The starting design was a 64-residue minibinder with two helices joined by a loop, modelled against a group-specific protein from the Bacillus cereus group.

Target sequence: MIFTITKKFILAKVEEKQKCNMYTLLDTENHNKSVIFGLKTDEVFETLKVVEIDMDMRIQNERLTLQNGEKVYKDTATMFVKSIRKVKE

Starting design: NSSSSFKSSEEIVREKLQIAQNLRNRVDSDIETYKLLPDSAEKYRQRMDSALEQLQILAKSFSQ

The binder lay across the target's strands. Its first helix ran from target F3 and I5 past M57 to K74, its loop made backbone hydrogen bonds with target T65 and Q67, and its second helix covered target L64, T76, A77 and M79.

All structures and outcomes here are model predictions, so experiments could show different effects on binding. Each trial made mutations in the template, the best design up to that point, and was compared with it.

## Trial 1: Y34R and R47A

Binder Y34 rested against target L66, V72 and K74, hydrogen bonding to the lysine, while binder R47 formed a salt bridge with target E62. Replacing both was predicted to diminish binding sharply, and no reliable pose emerged. Arginine may have been repelled by target K74, and alanine could not keep the salt bridge, but either mutation could have been responsible.

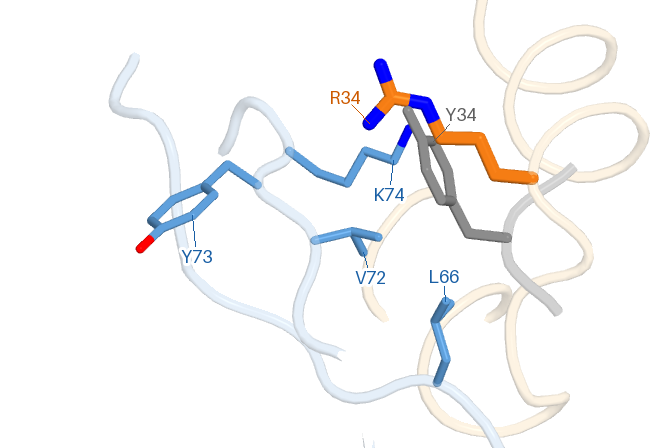
Y34R beside target L66, V72, Y73 and K74, with the old side chain gray, the new one orange and target residues blue. Dashes in these pictures mark polar contacts in a single prediction; the text goes by what most predictions agree on, which may be fewer bonds.

## Trial 2: Y34Q and Y44E

Binder Y34 and Y44 both leaned on target K74, with Y44 also touching target L64 and T76. The variant came out far behind in the prediction and could not be placed with confidence. Exchanging two rings for polar side chains probably removed too much nonpolar cover from this patch.

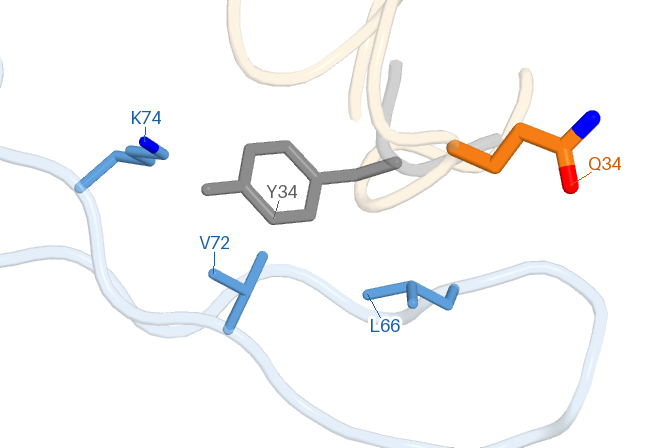
Y34Q, laid onto the template's pose, near target L66, V72 and K74.

## Trial 3: L36F and K43V

Binder L36 sat against target L64 and L66, its backbone bonded to target Q67; binder K43 only grazed target R63 and L64. Computed binding hardly moved, so the template stayed. F36 kept the leucine's contacts and reached target V72, while V43 made no lasting contact. Position 36 apparently had room for a ring, though the pair brought no net benefit.

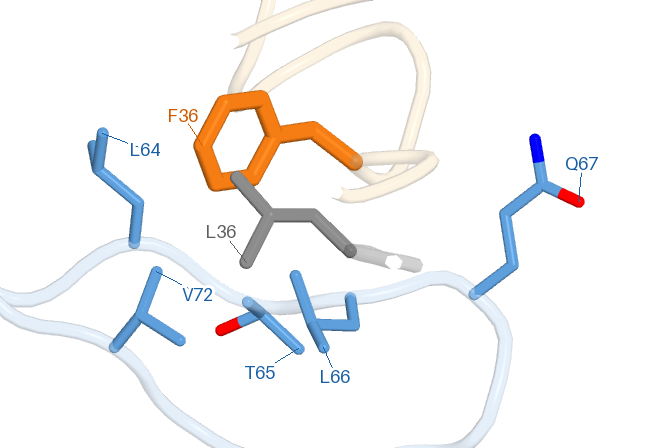
L36F beside target L64, T65, L66, Q67 and V72.

## Trial 4: L23S and D30P

Binder L23 lightly brushed target I59, D75, T76 and A77, and binder D30 formed a salt bridge with target K74. These mutations were predicted to destabilize the complex severely, leaving its arrangement uncertain. Proline removes the charge and tends to break helices, which makes it a plausible cause, although losing the leucine may also have mattered.

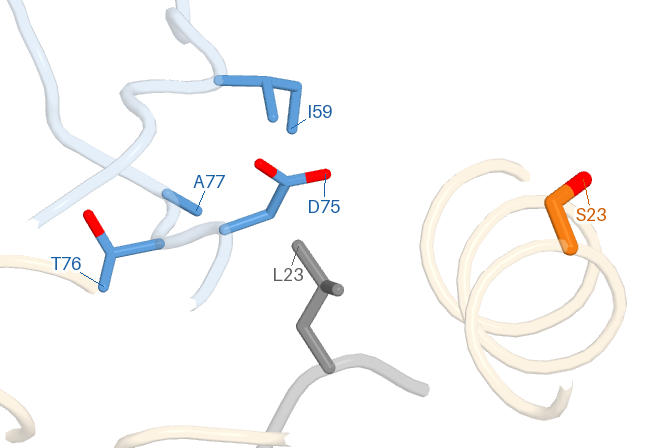
L23S, laid onto the template's pose, near target I59, D75, T76 and A77.

## Trial 5: Y34M and L37Y

Binder Y34 covered target L66, V72 and K74. In the loop, binder L37 touched target T65 and Q67 and shared a backbone hydrogen bond with T65. The variant was far inferior by the score, with no dependable pose. Methionine might have fitted poorly, or the bulky tyrosine might have disturbed the loop's backbone pairing.

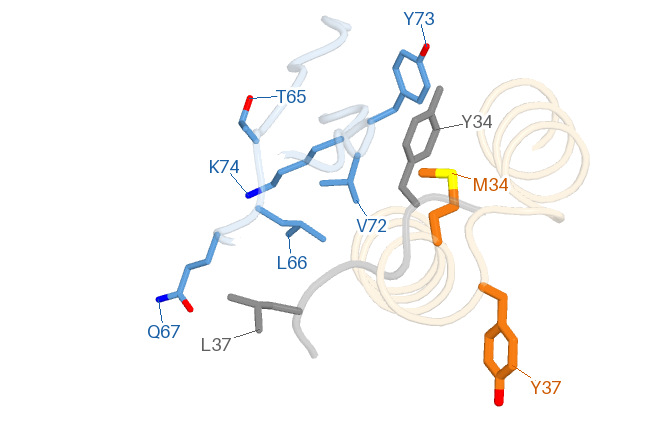
Y34M and L37Y beside target T65, L66, Q67, V72, Y73 and K74.

## Trial 6: V13Q and I19V

On the binder's first helix, V13 met target I5 and I19 met target M57. Computed binding went down steeply, and the model settled on no convincing pose. One side chain became polar and the other shorter, so both hydrophobic contacts may have weakened.

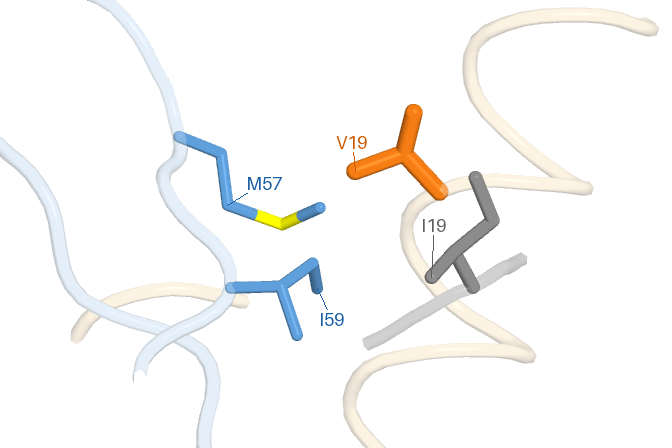
I19V, laid onto the template's pose, near target M57 and I59.

## Trial 7: R26K and Y44H

Binder R26 had no persistent contact with the target, whereas binder Y44 lay against target L64, K74 and T76. The prediction put this pair far behind and offered no trustworthy pose. Suspicion falls on the smaller, more polar histidine, as in the earlier loss of Y44, but neither trial changed that position alone.

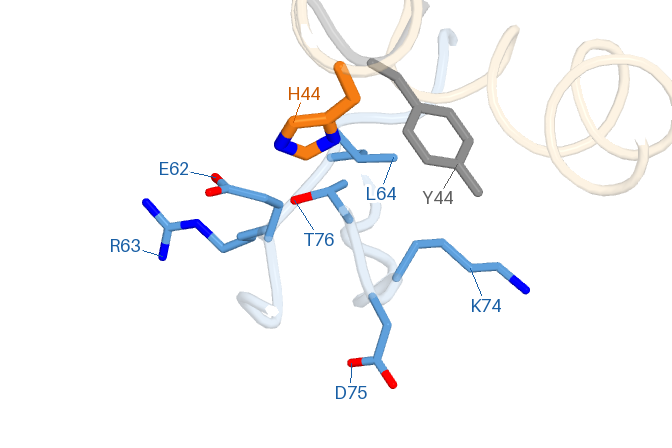
Y44H, laid onto the template's pose, near target E62, R63, L64, K74, D75 and T76.

## Trial 8: S3W and V13W

Binder S3 made no regular contact with the target, and binder V13 touched target I5. The two tryptophans were predicted to diminish binding greatly, and the binder's placement was unresolved. Together with V13Q, this suggested that position 13 suits a compact nonpolar residue, though both mutations had partners.

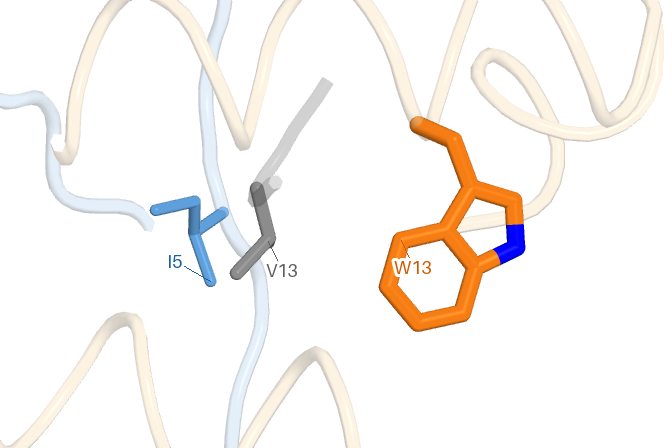
V13W, laid onto the template's pose, near target I5.

## Trial 9: Y34L and S40E

Binder Y34 lay over target L66, V72 and K74, while binder S40 touched target L64 and T65 and hydrogen bonded to the T65 backbone. The variant came out about level in the prediction and was not kept. L34 only skimmed the tyrosine's partners, E40 preserved the bond to target T65, and binder I19 picked up target I59. Tyrosine therefore seemed dispensable in this combination, a caution against blaming position 34 alone for the earlier losses.

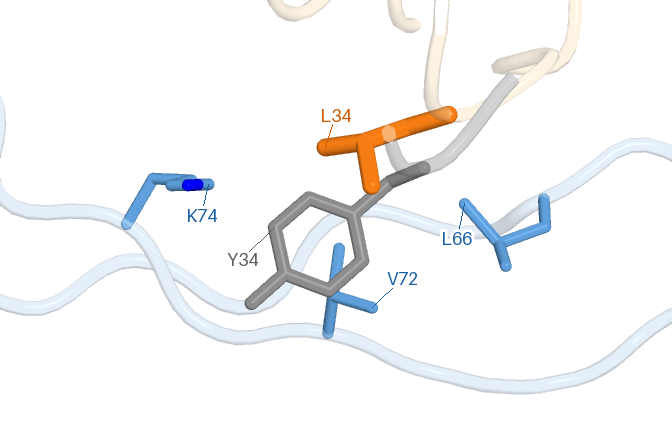
Y34L beside target L66, V72 and K74.

## Trial 10: M48L

Binder M48, in the second helix, rested on target T76 and A77. This single mutation was predicted to stabilize the complex, and the variant became the template. L48 touched the same residues, so its own contacts did not explain the gain. The less flexible leucine may have seated the binder differently: binder S9 now bonded to the target T6 backbone, and binder I12 and R47 reached target I5 and T76 respectively, although binder L58 left I5.

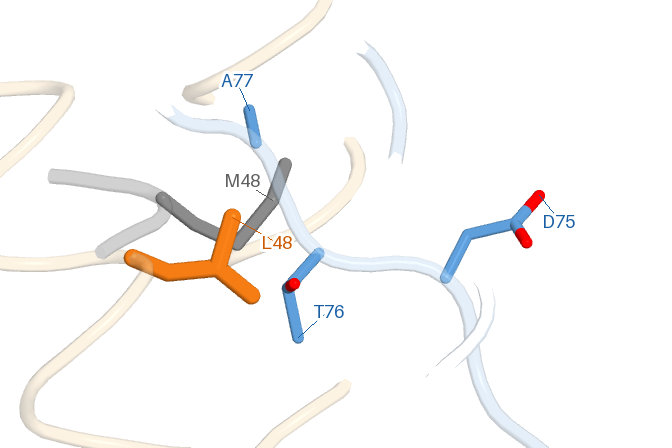
M48L beside target D75, T76 and A77.

## Trial 11: L37F and Q64K

Binder L37 paired with the target T65 backbone and touched target T65 and Q67; the binder's terminal Q64 just brushed target E29 and N30. Computed binding fell a long way, with no credible pose. Both variants with a ring at position 37 had now fared badly, hinting at crowding, though neither isolated it.

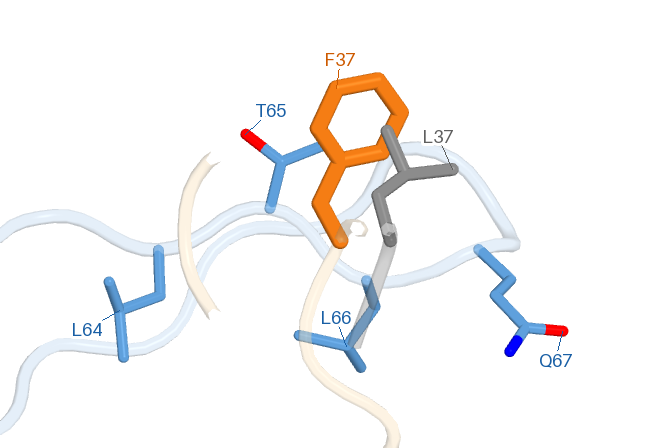
L37F, laid onto the template's pose, near target L64, T65, L66 and Q67.

## Trial 12: S4V

Binder S4, near the start of the chain, had no sustained contact with the target. Valine left predicted binding essentially unchanged and was not carried forward. It too stayed off the target, which probably explains the neutral result despite small contact shifts elsewhere.

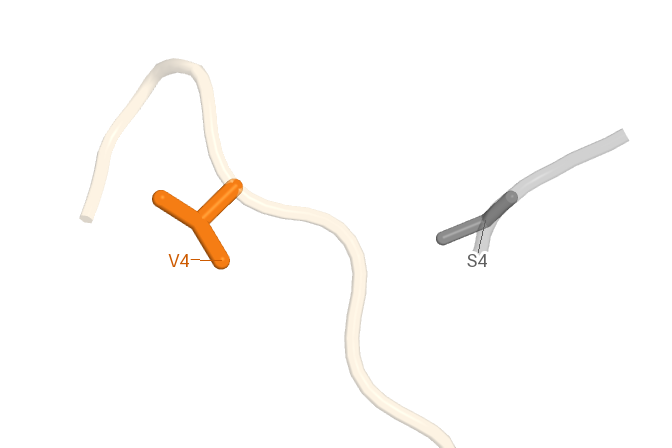
S4V, with the template laid onto the new pose and no target residue close enough to draw.

## Trial 13: K43R and I57N

In this template, binder K43 hydrogen bonded to the target R63 backbone, and binder I57 grazed target N32 and S34. The pair was predicted to boost binding, and both mutations entered the template. R43 kept the backbone bond and added a salt bridge to target E62, while N57 only skimmed target K33 and S34. Elsewhere, binder Y34 lost its hydrogen bond to target K74. Arginine's broad charged group is a plausible source of the gain, but placing polar asparagine at the interface's edge may also have helped.

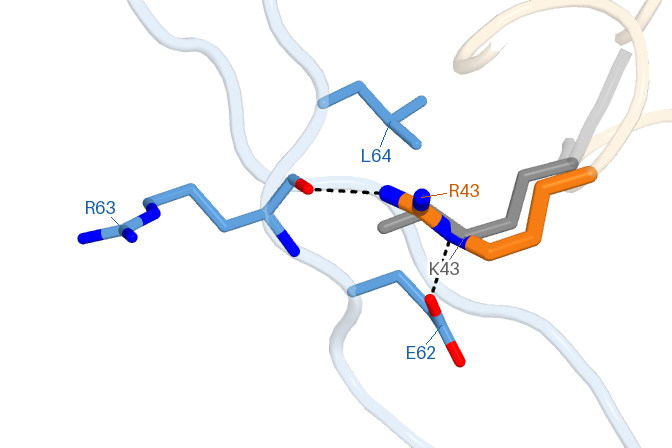
K43R beside target E62, R63 and L64.

## Trial 14: K35L and L48M

Binder K35 touched target Q67 and shared a backbone hydrogen bond with it, while binder L48 sat on target T76 and A77. The variant proved far inferior by the score and had no well-defined pose. Restoring methionine undid an earlier gain, but the starting design had docked with it, so leucine in the loop likely added to the loss.

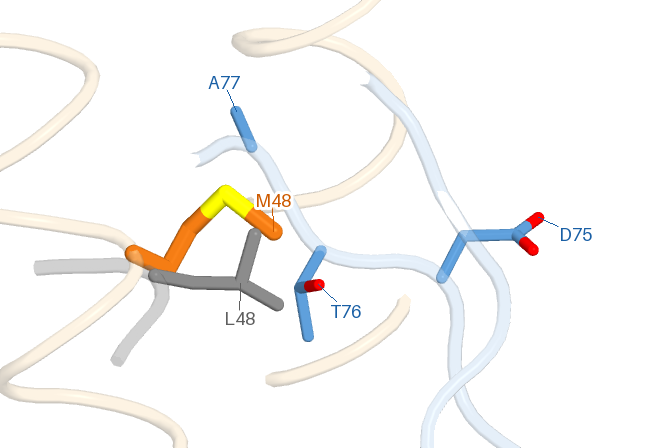
L48M beside target D75, T76 and A77.

## Trial 15: L36I and A51T

Binder L36 touched target L64 and L66 and bonded through its backbone to target Q67; binder A51 touched only target A77. Computed binding went up, and this variant became the template. I36 retained just target L64, whereas T51 reached target M57, A77 and M79 and hydrogen bonded to the A77 backbone. Binder S61 and F62 also engaged target K7 and I5 respectively. Threonine, offering both a methyl and a hydroxyl, looked the likelier contributor, though it was not tested alone.

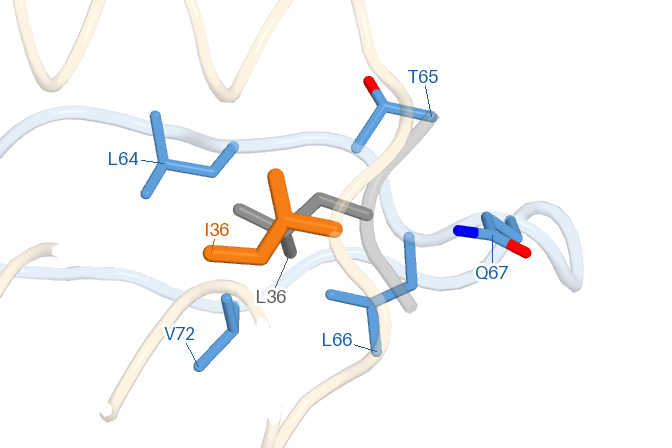
L36I beside target L64, T65, L66, Q67 and V72.

## Trial 16: S40D

Binder S40 touched target L64 and hydrogen bonded to the target T65 backbone. The prediction showed no appreciable change, and serine was retained. D40 kept both interactions and also rested against T65. As with glutamate earlier, a different polar side chain could apparently fill the same role.

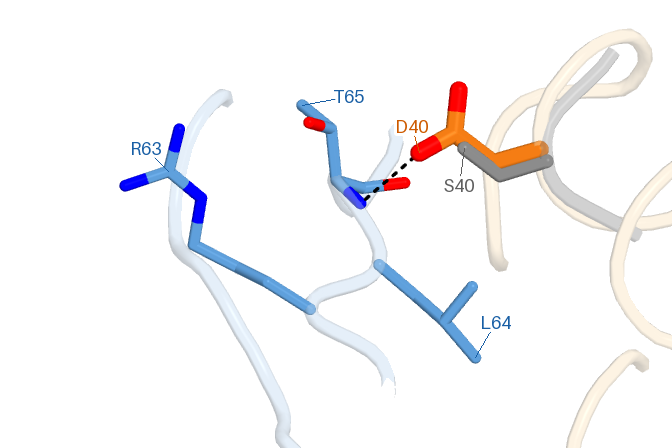
S40D beside target R63, L64 and T65.

## The final design

The best design came from trial 15 and carried L36I, K43R, M48L, A51T and I57N. It came out far ahead of the start in the prediction, with a confidently modelled interface.

Final design: NSSSSFKSSEEIVREKLQIAQNLRNRVDSDIETYKILPDSAERYRQRLDSTLEQLQNLAKSFSQ

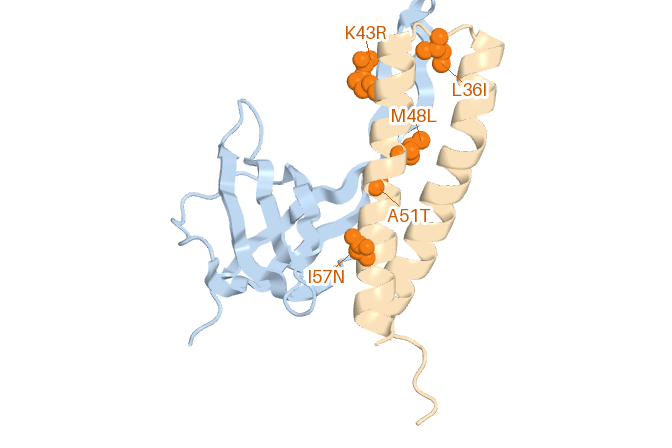
The final complex, with the target pale blue, the binder pale orange and side chains that differ from the start as orange spheres.

## What the target wants

The predictions favored nonpolar cover along the target's strands: binder I12 and V13 at target I5, I19 at target M57, Y44 between target L64, K74 and T76, and leucine over methionine at binder position 48, against target T76 and A77. Only that last preference was isolated as a gain. Threonine at binder position 51 suited a spot offering both methionines and a backbone hydrogen bond.

Around this core, the favored designs paired binder D30 with target K74, placed arginines 43 and 47 by target E62, and kept the backbone bonds from binder K35 and L37 to target Q67 and T65. Binder position 36 accepted several hydrophobic residues, position 40 several hydrogen-bonding ones, and position 34 tyrosine or, in one combination, leucine.

On the evidence of paired mutations, the predictions argued against these binder changes: proline at 30, rings at 37, leucine at 35, glutamine or tryptophan at 13, glutamate or histidine at 44, and arginine, glutamine or methionine at 34.